Interface mutations in a minibinder against a Niabella addiction module component

The target was an addiction module component from Niabella, possibly a single domain of the full protein, and the binder was an 87-residue minibinder.

Target sequence: MENNRNNERIVSLQLSNDEAIVLLEWLINFNQEEHSGLFEDQSEKRALWNLEALLEKNVTEILNPDYLEILAKARERLRDDA

Starting binder sequence: SELEYYQEKYLDQKDYLQQLENIMAVKKFVMKGIEELLKNPELSEEQREFFKQLYKKLKNTLGLPQKAEREVKEDIAYYKEQVKKNQ

Folding the sequences together gives this model.
């Protein structure tokens, strides 16, 4: 007998490869610290931990020996020059 | 009812525990991959330092979900006992 409590709506988002790489780098650095003044509820931390894990799973470039250069180029392509 | 309340809390915490385990499993998988990369003598000094720092960062991000995991396991045990008492 299946007990299904969870009728949650799934939200799907699309990121470019460069966006995923840059966001992952930011999240890894952001999640190093507590940032106690930025969060109003623990669920926000949970959401960010989940997002980082999803990006870690999907940004396969992270295990490429050239990832340092890949990250630098992703940042350059997304960076505004103004 | 109290039974329904504690059942809901128990199941919510079990779902959260699964989510934490998934988060940590992904990080551990990536960290293991970095450990293998660092065994490569052909990495440049810059590449090696980059991956050492990345590994350290990933290791640090494990600490918070590990702490949360311990707290969730305590809550699960509590809610399981409350369900049992209210049956």
């Amino acid at each position: 007998m299946e007990n299904n409590r969870n009728n949650e709506r799934i939200v799907s988002l699309q990121l470019s490869n460069d966006e995923a790489i840059v966001l992952l780098e930011w999240l890894i650095n952001f999640n190093q610290e507590e940032h106690s003044g930025l969060f109003e509820d623990q669920s926000e931390k949970r959401a960010l931990w989940n997002l980082e894990a999803l990006l870690e799973k999907n940004v396969t470039e992270i295990l490429n020996p050239d990832y340092l250069e890949i990250l630098a180029k992703a940042r350059e392509r997304l960076r505004d020059d103004a | 009812s109290e039974l329904e309340y504690y059942q809901e809390k128990y199941l919510d915490q079990k779902d959260y525990l699964q989510q934490l385990e998934n988060i940590m499993a992904v990080k551990k998988f990536v960290m293991k991959g970095i450990e293998e990369l660092l065994k490569n003598p052909e990495l440049s000094e810059e590449q090696r330092e980059f991956f050492k720092q990345l590994y350290k960062k990933l290791k640090n991000t494990l600490g918070l979900p590990q702490k949360a995991e311990r707290e969730v396991k305590e809550d699960i045990a509590y809610y399981k006992e409350q369900v049992k008492k209210n049956q």

The site was largely helical. It included a nonpolar stretch of the target (I62, L63, P65, Y67, L68 and L71), a mostly polar segment from E25 to E34, and W49 with the acidic E52 and E56 nearby. Binder helix 1 ran from the target's loop residue R5 past W49 to L63, while helix 2 returned from L68 past I28 and Q32 to W49. All structures and effects were computed, and none was measured experimentally.

1. Predicted binding affinity following L64M turned out higher. In binder helix 2, methionine lay against target E34 and W49, as leucine had. Binder T61 gained contact with target I28 and E52, while binder K57 and N60 lost hydrogen bonds to target Q32. The flexible, unbranched side chain may have let this end of the helix settle more closely. L64M was carried forward in the best design so far.

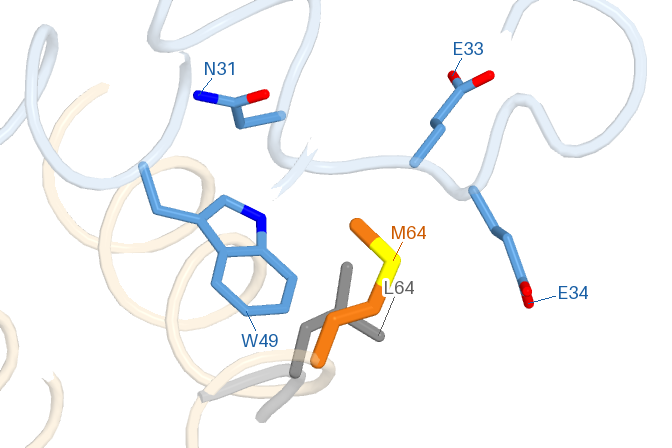
L64M is shown with the old side chain in gray, the new one in orange, and target N31, E33, E34 and W49 in blue. These views use one predicted model apiece and draw its polar contacts as dashes; the text follows the consensus of the predictions, so the two can differ.

2. For this binder, V26I was predicted to be binding-neutral. In helix 1, isoleucine retained valine's contacts with target E56 and K57 and also reached A53. The extra carbon fitted without evident benefit, so valine stayed.

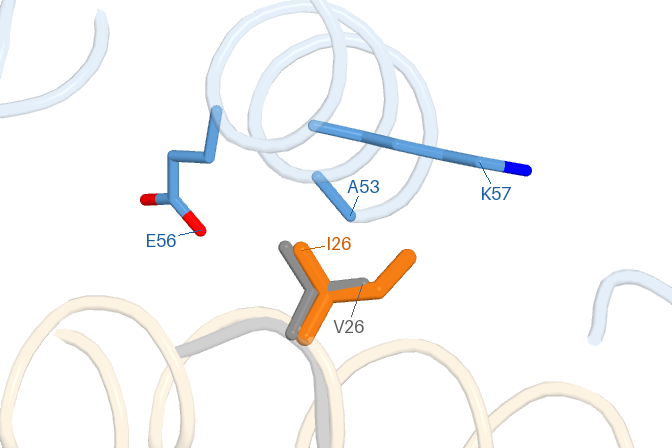
V26I is shown with target A53, E56 and K57.

3. The computed change in binding for L37I was negligible. Leucine in helix 1 had rested on target L63 and P65, whereas isoleucine met only L63. The lost contact appeared dispensable, and the mutation was set aside.

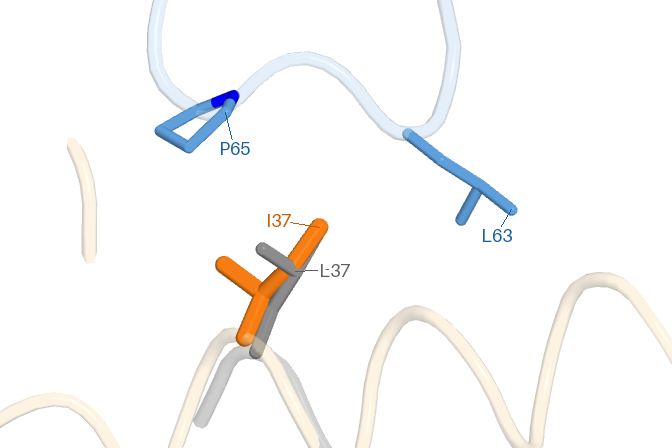
L37I is shown beside target L63 and P65.

4. Modelled affinity following Q47D was essentially unchanged. Glutamine in helix 2 had hydrogen-bonded to target D66 and the backbone of P65, but the shorter aspartate only grazed target P65 and L68. Those bonds may have offered little advantage over bonds to water. Glutamine was retained.

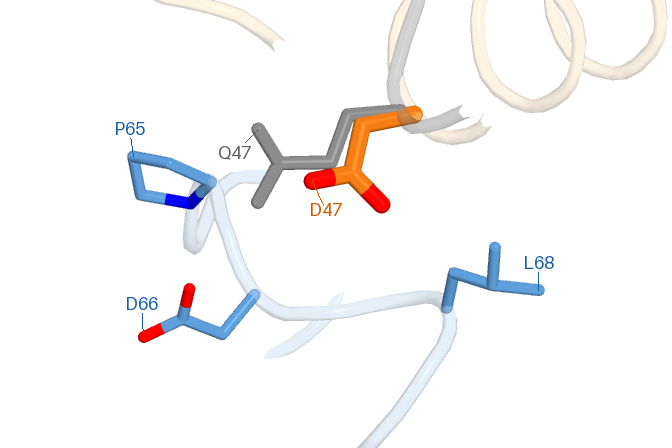
Q47D is shown with target P65, D66 and L68.

5. E8F was neutral for predicted binding. In the best design so far, this helix 1 glutamate only brushed target R5, and phenylalanine did no more, apparently finding no surface to cover. Binder D12 lost its salt bridge to target R5 without evident cost. The mutation was not kept.

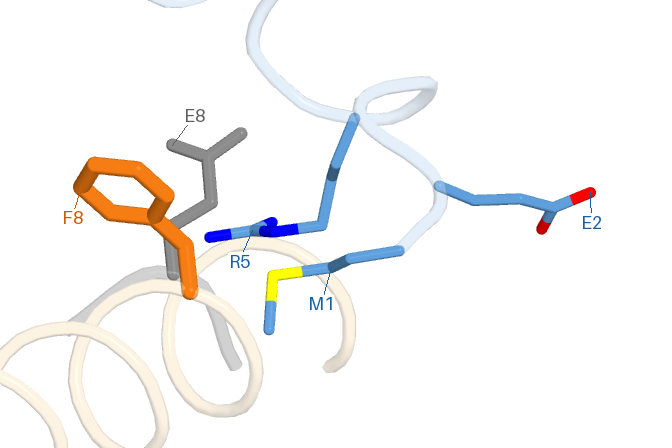
E8F is shown near target M1, E2 and R5.

6. Y16D produced no appreciable change in computed binding. Tyrosine in helix 1 had hydrogen-bonded to target Q42 and leaned on R46, whereas aspartate formed a salt bridge with that arginine. Binder Q19 and L20 also gained contact with it, but Q19 lost its bond to target N50. Gains and losses plausibly cancelled, and tyrosine stayed.

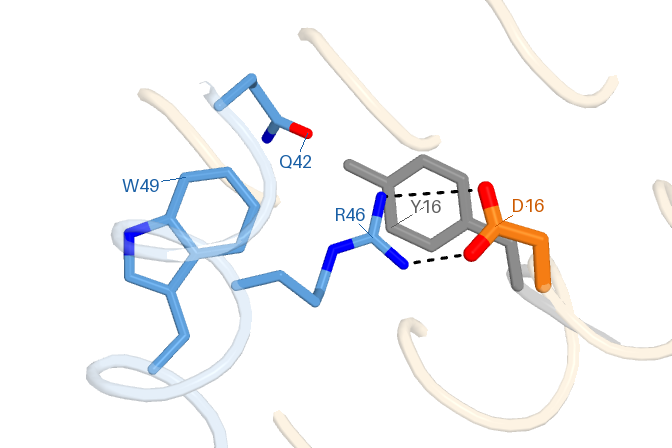
Y16D is shown with target Q42, R46 and W49.

7. Predicted affinity following E4L turned out about the same. Neither side chain, near the start of helix 1, held a lasting contact with the target, so leucine presumably had nothing to bury itself against. It was not adopted.

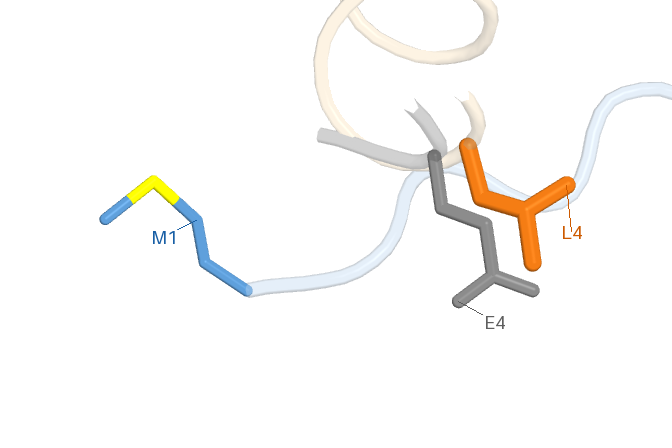
E4L is shown with target M1.

8. For this binder, I23N was binding-neutral in the model. Isoleucine in helix 1 had touched target W49, N50 and A53. Asparagine gave up W49, kept A53 and hydrogen-bonded to N50, while binder K27 added contact with target E56. The polar bond may have offset the lost nonpolar contact. Isoleucine remained.

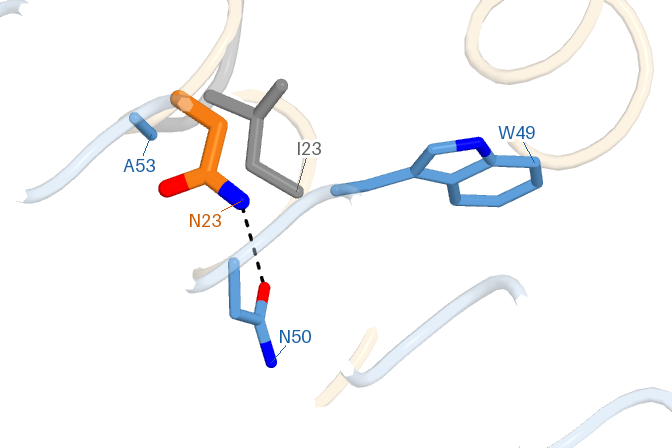
I23N is shown beside target W49, N50 and A53.

9. Computed binding showed no real change for E8Q, which was set aside. Glutamine made only glancing contact with target N4 and R5. Together with E8F, this suggested that helix 1 did not need a negative charge here.

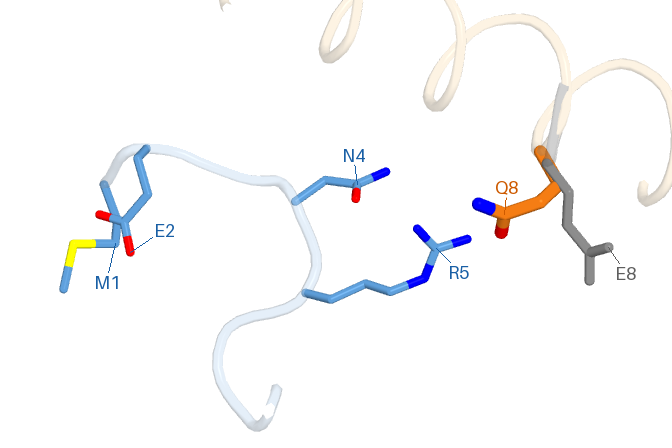
E8Q is shown with target M1, E2, N4 and R5.

10. Expected affinity following T61S was about level. Threonine in helix 2 had contacted target I28, N31, Q32 and E52, while serine, lacking the methyl group, kept only Q32. Shifts elsewhere, including a restored hydrogen bond from binder N60 to target Q32, may have compensated. Threonine was retained.

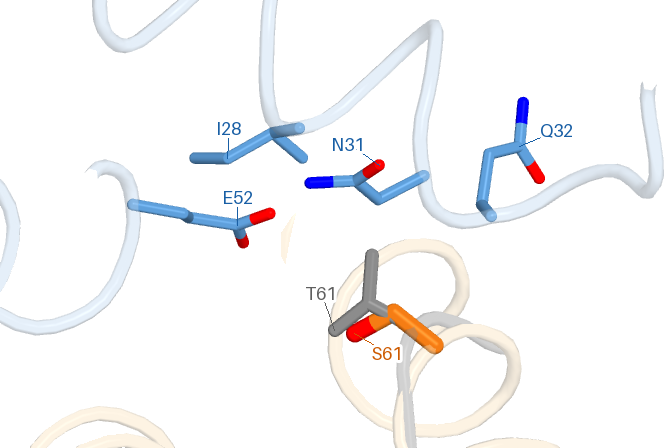
T61S is shown among target I28, N31, Q32 and E52.

11. E4F was predicted neither to help nor to hinder binding, and was dropped. Like glutamate and leucine, phenylalanine found no stable partner, suggesting that this tip of helix 1 lay outside the useful interface.

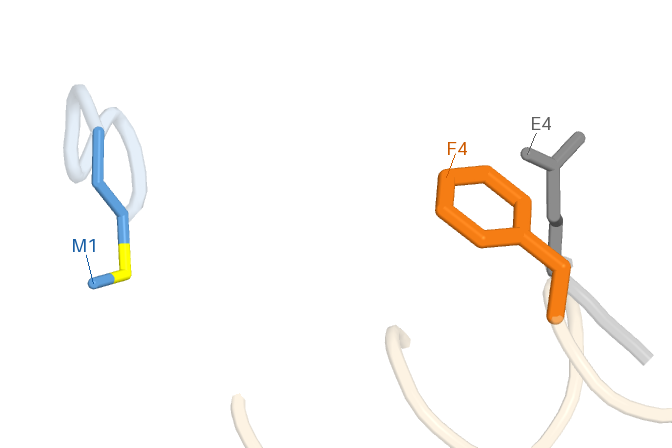
E4F is shown with target M1.

12. The modelled change in binding for Q19N was negligible. The shorter amide in helix 1 preserved the hydrogen bonds to target R46 and N50, which may explain the tolerance, although binder Y16 lost its contacts with target Q42 and R46. Glutamine stayed.

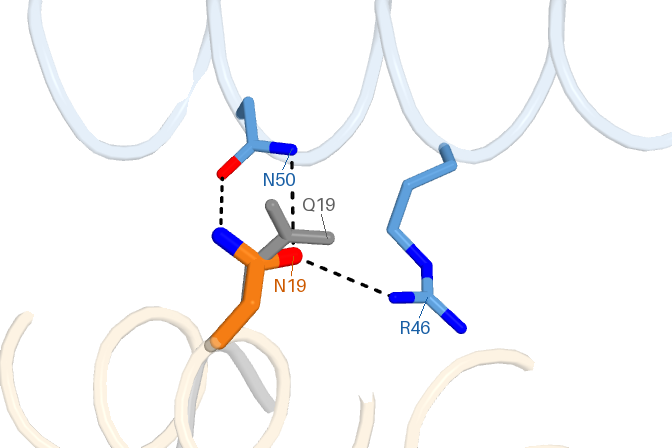
Q19N is shown beside target R46 and N50.

13. Predicted affinity following K57L turned out far lower. Lysine in helix 2 had formed a salt bridge with target E25, hydrogen-bonded to N29 and lain along I28, N29 and Q32. The mutant could not be placed reliably on the target, so its contacts were unknown. Leucine lacks both lysine's reach and its charged tip, and probably could not satisfy this polar patch. The mutation was rejected.

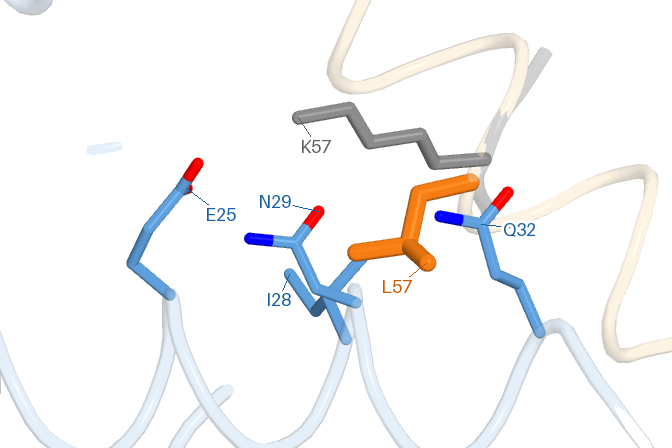
K57L is overlaid on the earlier design's pose, with target E25, I28, N29 and Q32.

14. For this binder, I34P hindered predicted binding and was discarded. Isoleucine had only skimmed target L63, and proline made no persistent contact. Binder L37 also lost target L63, and binder Q47 lost its bond to target D66. Because proline cannot donate a backbone hydrogen bond, distortion of helix 1 was a likelier cause than the loss of one slight contact.

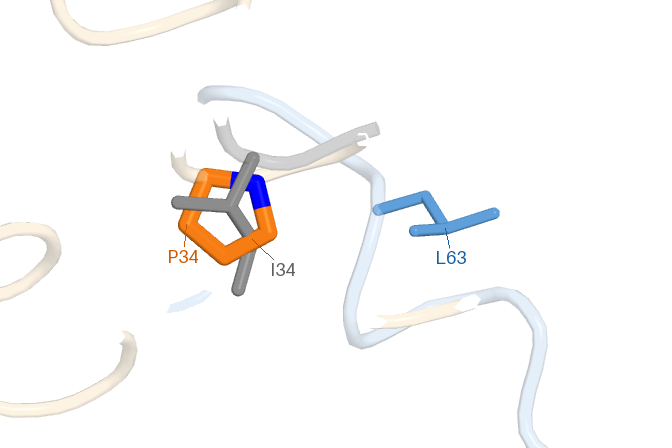
I34P is shown near target L63.

15. D15E brought no clear change in computed binding. Aspartate in helix 1 had formed a salt bridge with target R5, whereas the longer glutamate merely grazed target N3, N4 and R5. Binder E8 took up a bridge to that arginine, perhaps as a substitute. Aspartate was kept.

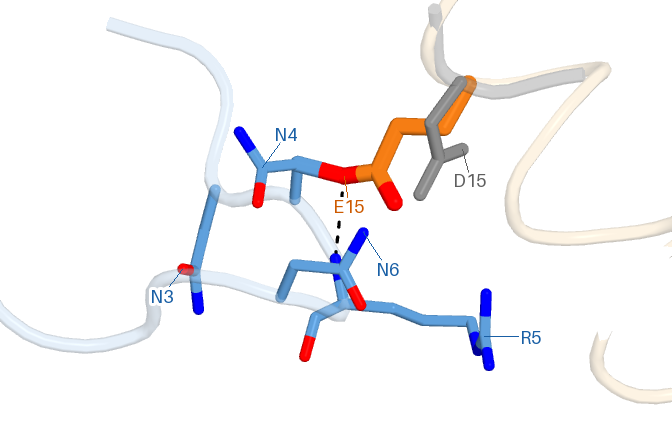
D15E is shown with target N3, N4, R5 and N6.

16. Modelled affinity following D12E remained much the same. This helix 1 position lost its salt bridge with target R5 and gained no regular partner, again suggesting that individual charge pairs with this loop mattered little. The mutation was not adopted.

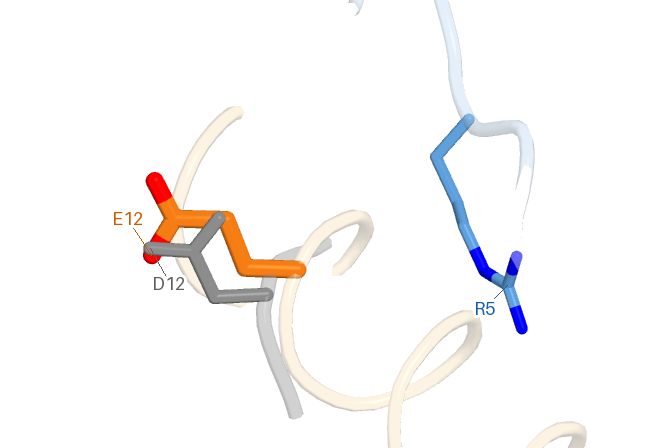
D12E is shown with target R5.

17. For this binder, P65Q was predicted to help binding. Both residues rested against target W49 from helix 2, so the direct contact did not explain the gain. Binder L54 reached target I28, binder N60 hydrogen-bonded to target Q32, and binder T61 bonded to the backbone of target N31, although binder Q19 lost its bonds to target R46 and N50. Removing proline may have allowed a more regular helix that placed these neighbours better. P65Q joined L64M in the best design so far.

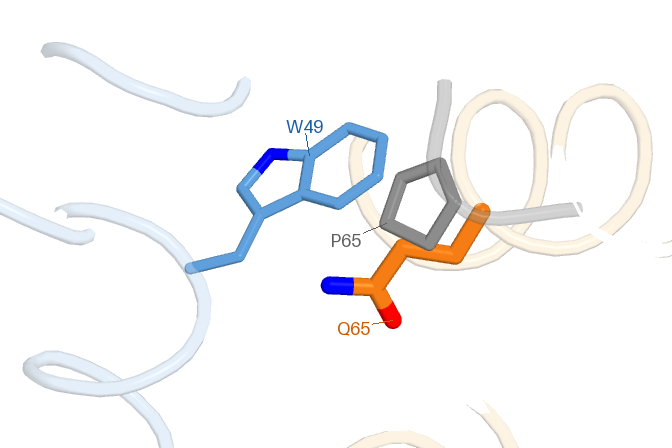
P65Q is shown beside target W49.

18. The computed change in binding for D15K was minimal. Aspartate at this helix 1 position no longer had a consistent partner, and lysine formed a salt bridge with the target's own E8. This peripheral pair was probably too exposed to water to add much, and was not carried forward.

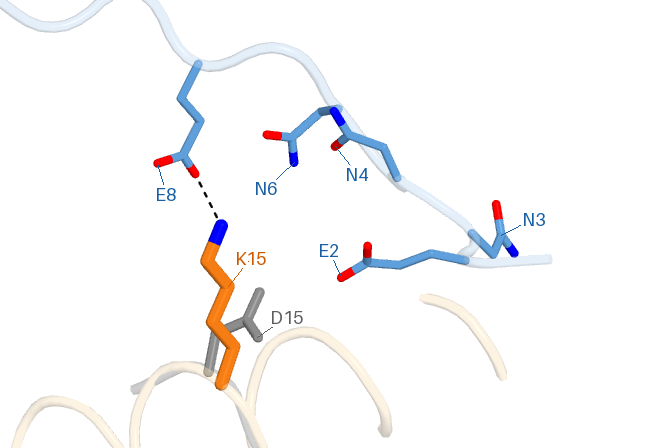
D15K is shown with target E2, N3, N4, N6 and E8.

19. Predicted affinity following K27P turned out much lower. Lysine had formed salt bridges with target E52 and E56, and the mutant yielded no trustworthy binding arrangement. Proline both removed the positive charge and probably disrupted the middle of helix 1, two effects this design could not separate. Lysine was retained.

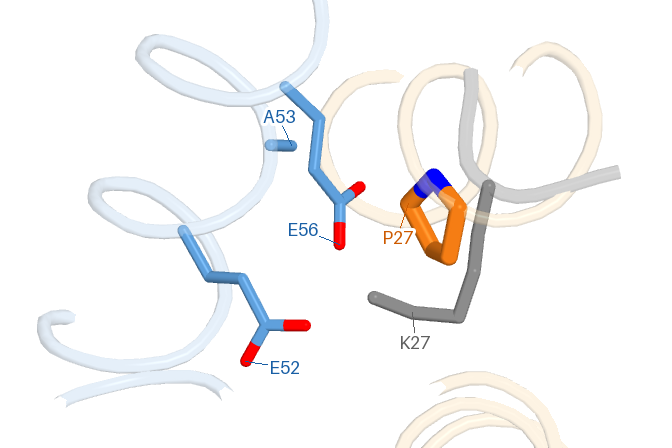
K27P is overlaid on the earlier design's pose, with target E52, A53 and E56.

The best design overall carried L64M and P65Q. Its interface was modelled with confidence, and its predicted binding was far better than that of the starting binder.

Final binder sequence: SELEYYQEKYLDQKDYLQQLENIMAVKKFVMKGIEELLKNPELSEEQREFFKQLYKKLKNTLGMQQKAEREVKEDIAYYKEQVKKNQ

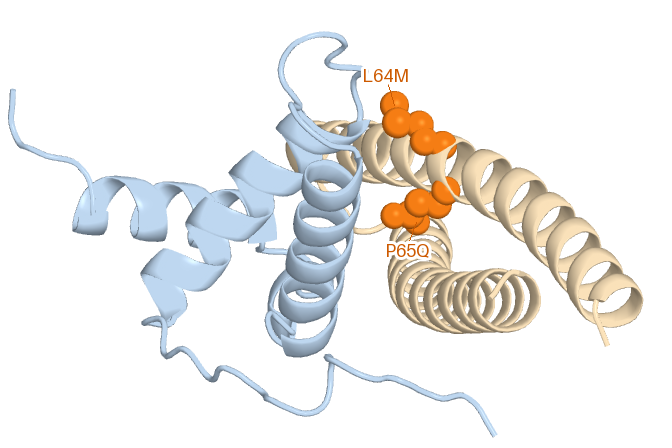
The final complex is shown with the target in pale blue, the binder in pale orange, and the side chains introduced by L64M and P65Q as orange spheres.

The predictions favored two uninterrupted helices, with methionine at binder position 64 and glutamine instead of proline at 65, both beside target W49. They also favored keeping binder K57 against the target's polar patch around N29, and binder K27 opposite target E52 and E56, although each lysine was tested with only one disruptive replacement. Binder L20, V30, F50, F51, L54 and L58 covered the target's nonpolar surfaces, so hydrophobic side chains appeared suitable there, an inference from contacts alone.

Changes at binder positions 4, 8, 12 and 15, near the target's N-terminus, brought no predicted gain, nor did those tried at 16, 19, 23, 26, 37, 47 and 61. The predictions argued against proline within the interface helices and against exchanging the long, charged side chain at binder position 57 for leucine.